The target is a hemerythrin family protein from Rhodocyclales, a member of a group known for helical bundles that house a di-iron centre. The site considered here is a largely helical surface on which acidic side chains flank a small hydrophobic patch.

Target sequence: MYVAQHLIDWNSAYSIGLDEIDDQHKVLFDIINGMWASVINREKGGPLLDALDELERYTVTHFTAEETFMRSHGYSNFEAHKKQHDQFISRVRSERQSIEAGGPVSLDMINFLKDWLINHILVQDKAYAAEFKNKKLGVLGGFFSRLLRI

The binder is a nanobody of 124 residues, with the starting sequence: QVQLQESGGGLVQAGGSLRLSCTVSGRTSALYATGWFRQAAGKGREFVAAMSNTGIRTYHTDSVKGRFTISKDSAKNTMYLQMNSLKPEDTAVYYCAHGGILRRIVSAENVDNWGQGTQVTVSS

Here is the predicted structure of the unmutated complex.
């Protein structure tokens, strides 16, 4: 079976239009890709535990940056978005704790983290970025819409 | 089992450039980082720069930031340190370092494997 060198490759479809946040998403992809490679190469668990700790630490930093952006711009669905962030962090902590206690390391866990992150970016993160852009364009668009209807 | 081979050191005038190379061979973890330390005469080893296995994440010590760039040629499994605007203070033996995740490799005690070192001498 051929296995790709990376589980996730960045492409422009993942961009939400905020450069700093896009860069942070690339870092998360890099961490997950390293974990994927480690498991498919059947490496022993010490480096993987360190990588899960790094994922948790960076995810907290990243989600804090997003939540600050959303709160400062009055994002209408902030509470629901933050709940998803809290649930993901709890899942990463649970996986790290399970592996520390001798639990199995599986490709299914890493695929779940990848799938969650991709879906979160494409649906939830794009939604807050779009609301921010629509607020800016909506003011301008409303002006032109009234003019054209006259 | 990991072997590191450095090259590219030499003598250069202040303001000049050099590119160091490090080839990593043998079995290693996909999670382990590779980087550079340097040791000036009479001093301890100092972290210079490191990168994740893919080269996507990098760290540089403040004194080299903007002047040195770490990168990787994945096809050759070779890490590079491009050193521009060299100063006499950059004179040192430069060691390739491998082991540990990126956050940990910045401390010499977390390095699993060292190269033999390559001398960089910057004349005024």
């Amino acid at each position: 079976m051929y296995v790709a060198q990376h589980l996730i490759d960045w492409n422009s479809a993942y961009s939400i239009g905020l450069d700093e946040i896009d860069d942070q998403h690339k870092v998360l992809f890099d961490i997950i890709n390293g974990m994927w490679a480690s498991v498919i190469n059947r490496e022993k668990g010490g480096p993987l535990l360190d990588a899960l700790d790094e994922l948790e630490r960076y995810t907290v930093t990243h989600f804090t940056a997003e939540e600050t952006f959303m709160r400062s711009h009055g994002y209408s669905n902030f509470e629901a978005h933050k709940k998803q962030h809290d649930q993901f962090i709890s899942r990463v902590r649970s996986e790290r704790q399970s592996i520390e206690a001798g639990g199995p390391v599986s490709l299914d866990m890493i695929n779940f983290l990848k799938d969650w992150l991709i879906n979160h970016i494409l649906v939830q993160d794009k939604a807050y970025a779009a609301e921010f852009k629509n607020k800016k364009l909506g003011v301008l668009g409303g002006f032109f819409s009234r003019l054209l209807r006259i | 089992q990991v072997q590191l081979q450095e090259s590219g050191g030499g003598l250069v005038q202040a303001g000049g450039s050099l590119r160091l190379s490090c080839t990593v061979s043998g079995r290693t973890s996909a999670l382990y980082a590779t980087g550079w330390f340097r040791q000036a005469a009479g001093k301890g080893r100092e972290f210079v720069a490191a990168m994740s296995n893919t080269g996507i994440r990098t760290y540089h010590t403040d004194s080299v930031k903007g002047r040195f760039t770490i990168s990787k040629d994945s096809a050759k499994n070779t890490m590079y340190l491009q050193m521009n605007s060299l100063k006499p203070e950059d004179t040192a033996v430069y060691y390739c370092a491998h082991g540990g995740i990126l956050r940990r490799i910045v401390s010499a005690e977390n390095v699993d494997n060292w190269g033999q070192g390559t001398q960089v001498t910057v004349s005024s």

All structures and effects on binding described here are computed, not measured. Residues are numbered sequentially along each chain, without an antibody numbering scheme.

At the outset, Leu31 in the binder's CDR1 rests among target Gly34, Met35, Ser38, Pro47, Leu48 and Ala51. CDR2 gathers around target Asp30, while CDR3 faces target Asp50, Asp53 and Glu54. Each step makes substitutions in the template, meaning the best design so far, and is judged against it.

## Step 1: S29A and R104F

The binder carrying S29A and R104F is predicted to bind far less well than the template. In the template, binder Ser29 hydrogen-bonds to target Glu43, and binder Arg104 forms a salt bridge with target Asp50. Neither new side chain can make such bonds, and the variant cannot be placed reliably on the target. Either loss could be responsible, and both substitutions are discarded.

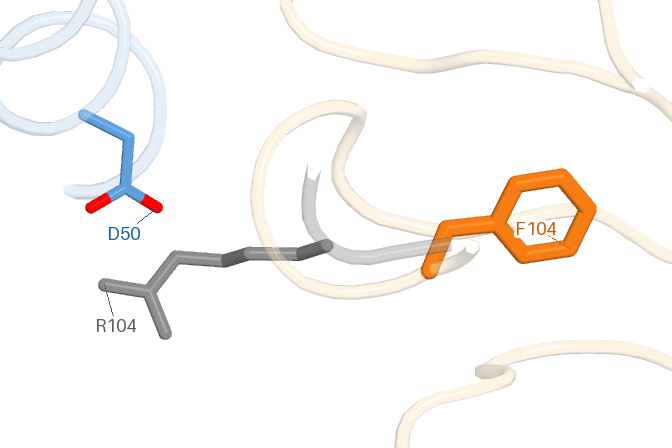
R104F is shown near target Asp50 with the variant laid onto the template's pose, the old side chain in gray, the new in orange and the target in blue. Only one of the repeated predictions is pictured each time, with dashes for its possible hydrogen bonds; a bond that most other predictions lack is treated as absent in the text.

## Step 2: A30S and T54S

A30S with T54S probably gives tighter binding, according to the prediction. Binder Ser30 keeps alanine's packing against target Ala37 and its backbone hydrogen bond to Glu43, while its hydroxyl adds bonds to target Asn41 and Glu43. Binder Ser54 bonds to target Asp30 as threonine does, and binder Arg57 gains contact with target Ile31. The added hydrogen bonds are a plausible cause, although neither substitution is tested alone. Both enter the template.

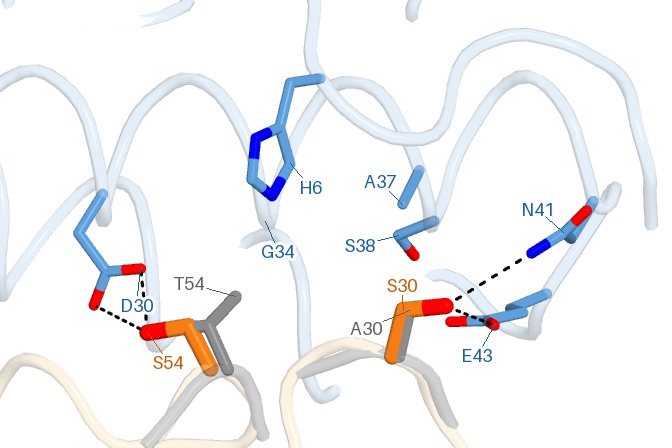
A30S and T54S are shown with target residues including Asp30, Ala37, Asn41 and Glu43.

## Step 3: S52L

Predicted binding is impaired in the S52L variant. Binder Ser52 in CDR2 hydrogen-bonds to target Asp30, whereas leucine finds no stable partner. The binder shifts, gaining contacts with target Tyr2 but losing the bonds from its Ser30 to target Asn41 and from its Ser54 to target Asp30. A small hydroxyl side chain appears to suit this carboxylate better, and Ser52 stays.

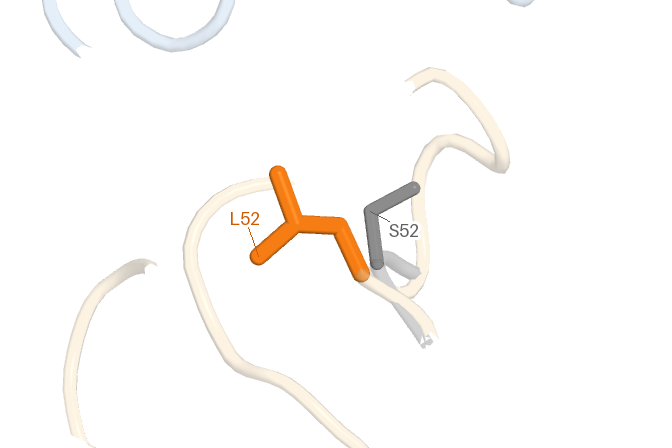
S52L is shown with the template laid onto the new pose, with no target residue near enough to draw.

## Step 4: Y32D

With Y32D, the binder is expected to fall far short of the template. Binder Tyr32 lies against target Pro47, a common pairing of aromatic and proline rings, and with aspartate no dependable pose emerges. The substitution probably both removes useful packing and brings negative charge toward an acidic surface. It is not retained.

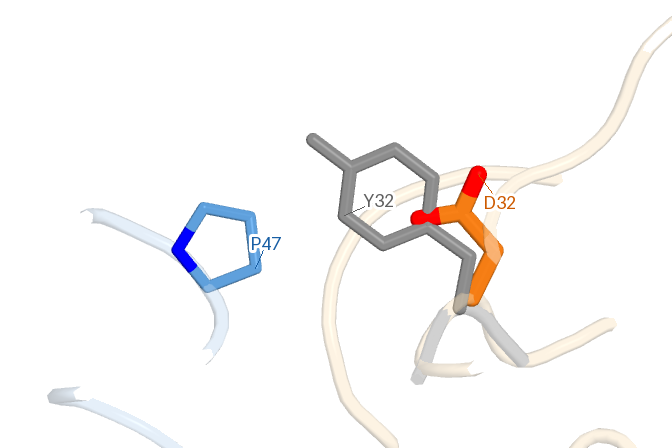
Y32D is shown beside target Pro47.

## Step 5: S52L and L102F

The pairing of S52L and L102F is modelled as much looser than the template. Beforehand, binder Ser52 bonds to target Asp30 and binder Leu102 only grazes target Glu54; afterwards, the binder's placement is uncertain. The penalty exceeds that of S52L alone, suggesting that phenylalanine adds a cost in this setting. The template is unchanged.

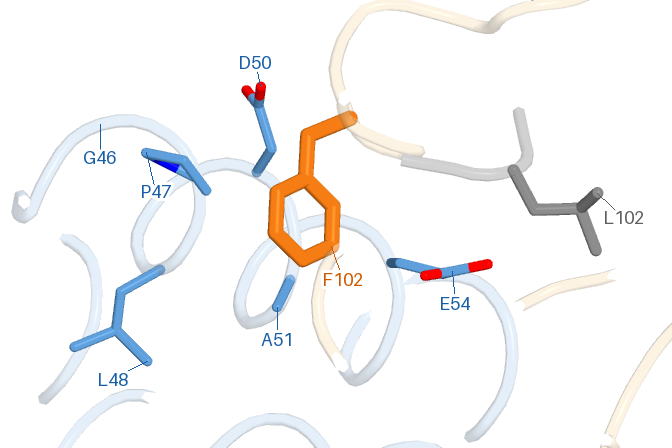
L102F is shown with the variant laid onto the template's pose, near target residues including Pro47, Asp50 and Glu54.

## Step 6: S52L and R57S

Computed binding is severely impaired by S52L with R57S. Binder Leu52 touches target Asp30 without serine's hydrogen bond. Binder Ser57 does bond to Asp30, but gives up arginine's salt bridges to target Asp30 and Glu54 and its packing against Val27 and Ile31. The pose shifts, detaching binder Ser54 and Ile56 from Asp30 and breaking the bridge from binder Arg103 to target Asp53. Disruption of the CDR2 network is a likely explanation, and the pair is dropped.

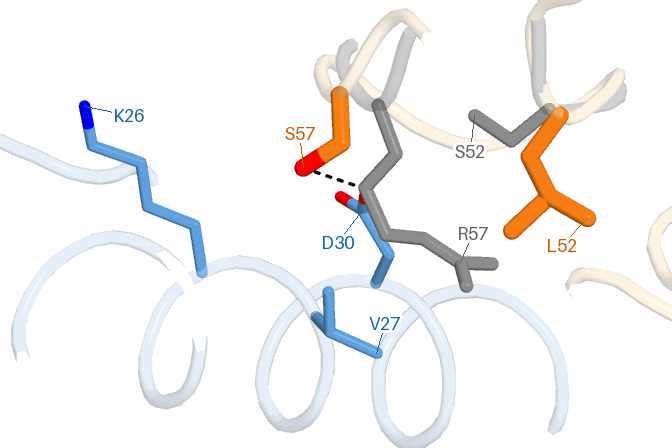
R57S and S52L are shown with target Lys26, Val27 and Asp30, the template being laid onto the new pose.

## Step 7: I101V

The binder carrying I101V is predicted to outperform the template. In CDR3, Ile101 rests against target Asp50, while the smaller valine contacts both Asp50 and Glu54. The backbones of binder Leu102 and Arg103 also gain hydrogen bonds to Glu54. Removing a methyl group may let the loop settle more closely against the helix. Val101 is carried forward.

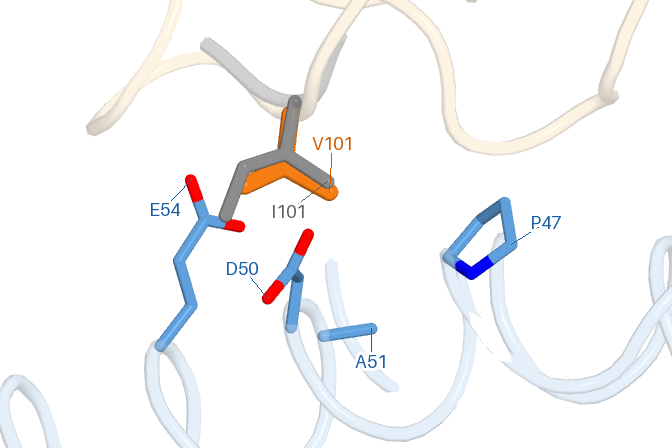
I101V is shown with target Pro47, Asp50, Ala51 and Glu54.

## Step 8: L102F and I105L

L102F with I105L is expected to give much looser binding. Binder residue 102 loses its backbone hydrogen bond to target Glu54 and keeps only a glancing contact, while residue 105 has no persistent target contact in either form. The lost bond may contribute, but the contacts do not explain so large an effect. Neither substitution is kept.

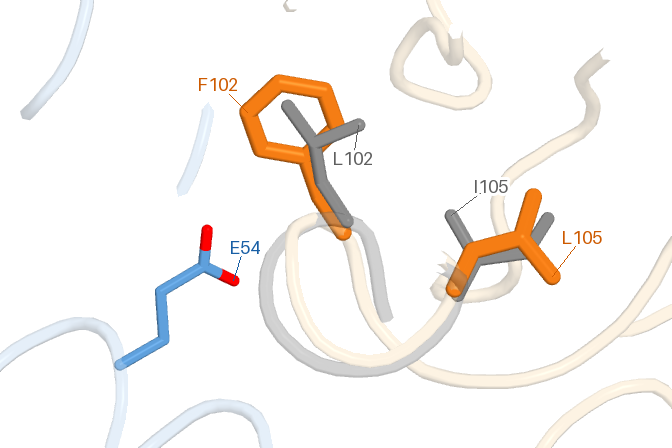
L102F and I105L are shown with target Glu54.

## Step 9: S29M

In modelled binding, the S29M variant is impaired. Methionine loses the hydrogen bond from binder Ser29 to target Glu43 and makes no lasting contact instead. The pose shifts so that binder Asn53 reaches target Asp30, but binder Leu31 parts from target Leu48, and binder Tyr32 from target Pro47. Ser29, which may help to hold CDR1 in register, remains.

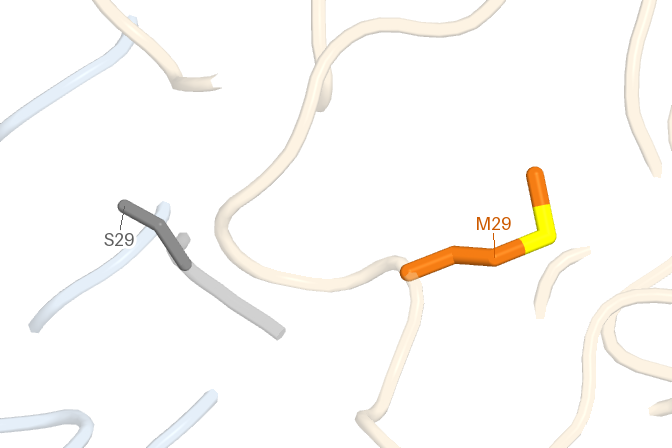
S29M is shown with the template laid onto the new pose, with no target residue close enough to appear.

## Step 10: L31W and I56R

With L31W and I56R, the binder is predicted to underperform the template by a wide margin. Binder Leu31 ordinarily fills the hydrophobic patch and Ile56 lies against target Asp30, but the variant has no well-defined pose. Tryptophan may be too large for the patch, although its effect cannot be separated from that of the arginine. Both are set aside.

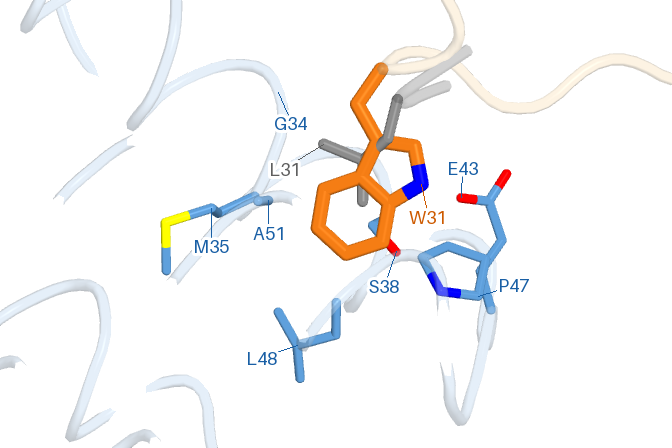
L31W is shown among target residues including Gly34, Met35, Pro47 and Leu48.

## Step 11: S29D and Y32P

S29D with Y32P probably loosens the modelled complex. The contacts of binder Ser29 with target Glu43 and binder Tyr32 with target Pro47 vanish, and in a different pose the new residues merely brush target Asp9 and His6, respectively. Aspartate could be repelled by Glu43, and proline could distort CDR1. The template stands.

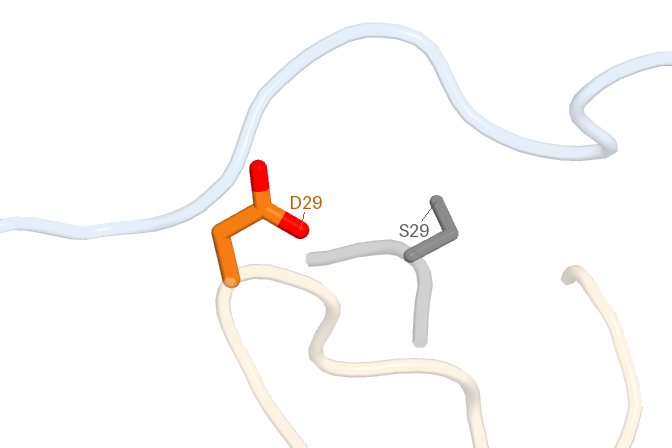
S29D is shown with the template laid onto the new pose, with no target residue within drawing distance.

## Step 12: R103D

Predicted binding is greatly impaired in the R103D variant. Binder Arg103 forms a salt bridge with target Asp53 and a backbone bond to Glu54, despite lying near the like charge of target Arg57. Aspartate pairs with that arginine instead, but the pose shifts and the earlier contacts are lost, as is the backbone bond from binder Leu102 to Glu54. Relieving a local repulsion seems not to repay adding negative charge on an acidic face, and Arg103 is kept.

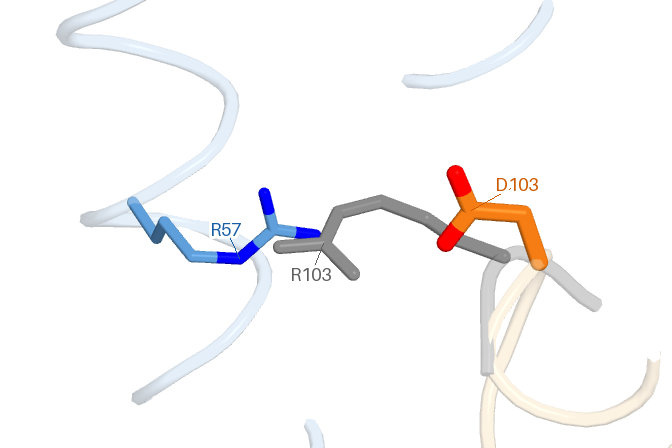
R103D is shown with target Arg57, the template being laid onto the new pose.

## Step 13: S52K and S54M

The binder carrying S52K and S54M is computed to bind far more weakly than the template. Both serines hydrogen-bond to target Asp30, and their replacement leaves no trustworthy pose. Although lysine offers a complementary charge, these long side chains probably fit poorly where short ones meet the carboxylate. The pair is rejected.

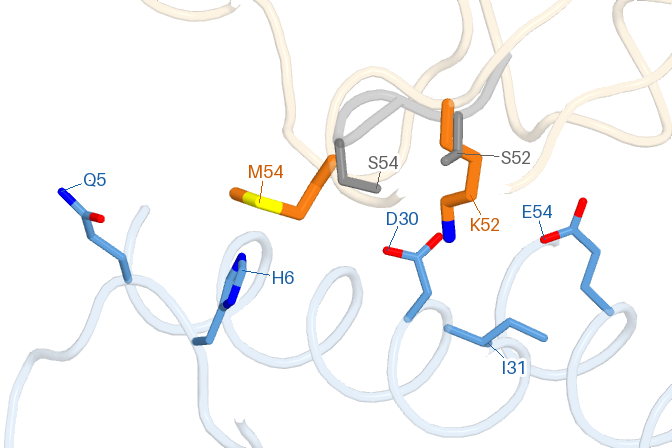
S54M and S52K are shown with the variant laid onto the template's pose, near target residues including His6, Asp30 and Ile31.

## Step 14: L31M and R103K

L31M with R103K is expected to be much looser than the template. Both substitutions are conservative, yet no reliable pose remains to support the contacts that binder Leu31 makes with the hydrophobic patch or binder Arg103 with target Asp53 and Glu54. Side-chain shape may therefore matter at one or both positions. Neither is adopted.

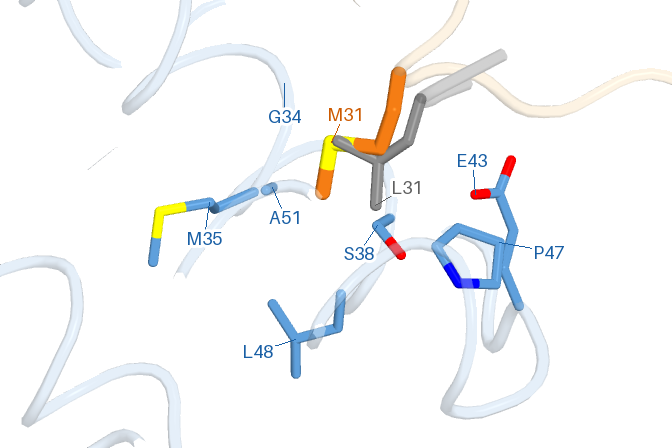
L31M is shown among target residues including Met35, Ser38, Pro47 and Leu48.

## Step 15: L31I

Modelled binding is impaired by L31I. Isoleucine preserves most of leucine's contacts but no longer reaches target Leu48. Binder Tyr32 gains a hydrogen bond to target Asp50, while binder Arg57 loses packing against target Asp30 and Ile31, and binder Leu102 its backbone bond to target Glu54. Because the side chains are isomers, the patch appears sensitive to where they branch. Leucine stays.

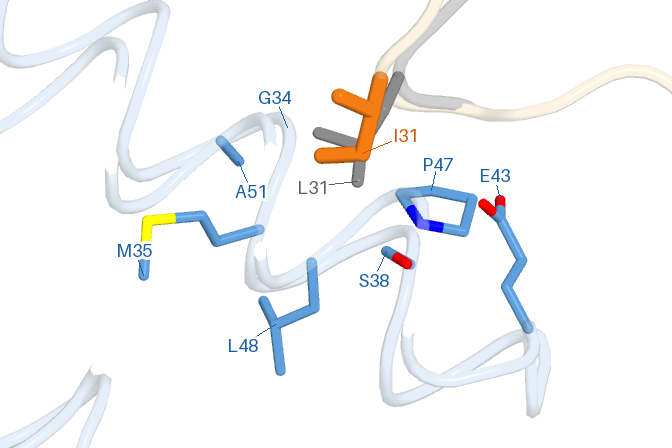
L31I is shown among target residues including Gly34, Met35, Leu48 and Ala51.

## Step 16: R57S and L102F

With R57S and L102F, the binder is predicted to outperform the template. Binder Ser57 exchanges arginine's salt bridges and packing for side-chain and backbone hydrogen bonds to target Asp30. Binder Phe102 gives up the backbone bond to target Glu54 and lies against target Asp30 and Ile31, a surface the arginine covers in the template. Binder Ile56 gains contact with target Lys26, and binder Val101 trades Glu54 for target Pro47 and Ala51, while binder Arg103 loses its bonds to Asp53 and Glu54.

Each substitution fares badly with other partners, in steps 5, 6 and 8. A reasonable inference is that shortening binder residue 57 makes room for the ring, which replaces the lost packing. Both are carried forward.

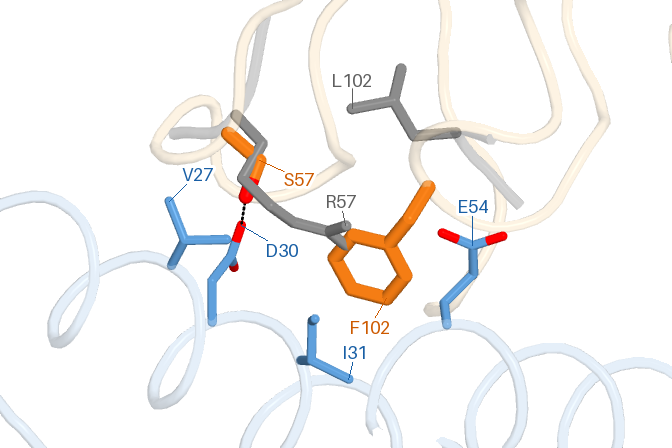
R57S and L102F are shown with target Val27, Asp30, Ile31 and Glu54.

## The resulting design and the preferences of the site

The best design overall comes from step 16 and combines A30S, T54S, R57S, I101V and L102F. It has a confidently modelled interface and is predicted to bind far better than the starting nanobody.

Final sequence: QVQLQESGGGLVQAGGSLRLSCTVSGRTSSLYATGWFRQAAGKGREFVAAMSNSGISTYHTDSVKGRFTISKDSAKNTMYLQMNSLKPEDTAVYYCAHGGVFRRIVSAENVDNWGQGTQVTVSS

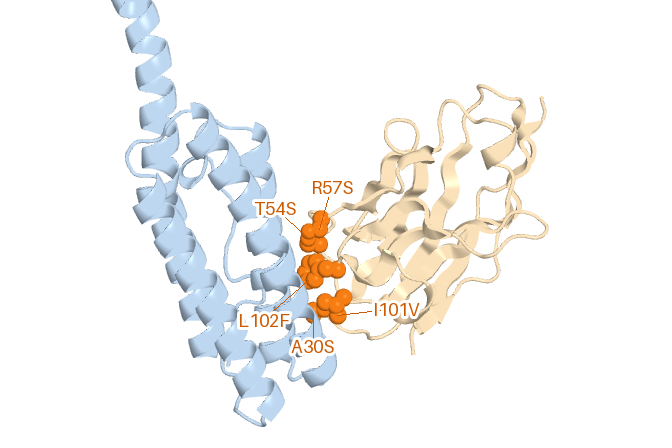
The whole final complex is shown with the target in pale blue, the binder in pale orange and the side chains that differ from the start as orange spheres.

In CDR1, the predictions favor leucine at position 31 for the patch around target Met35 and Leu48, and tyrosine at 32 against target Pro47. Serines at binder positions 29 and 30 supply hydrogen bonds to target Glu43, with the latter also reaching Asn41. In CDR2, they favor small hydroxyl side chains at 52 and 54 around target Asp30, with binder Ile56 packed alongside. Serine at binder position 57 and phenylalanine at 102 are favored as a pair.

Elsewhere in CDR3, the predictions favor a compact valine at 101 and retained arginines at 103 and 104. In the final model, binder Arg104 bridges target Asp50, Asp53 and Glu54, whereas the case for Arg103 rests on an earlier template. The predictions argue against long side chains in place of the interface serines, a change of shape at binder position 31, and new negative charge facing this acidic site.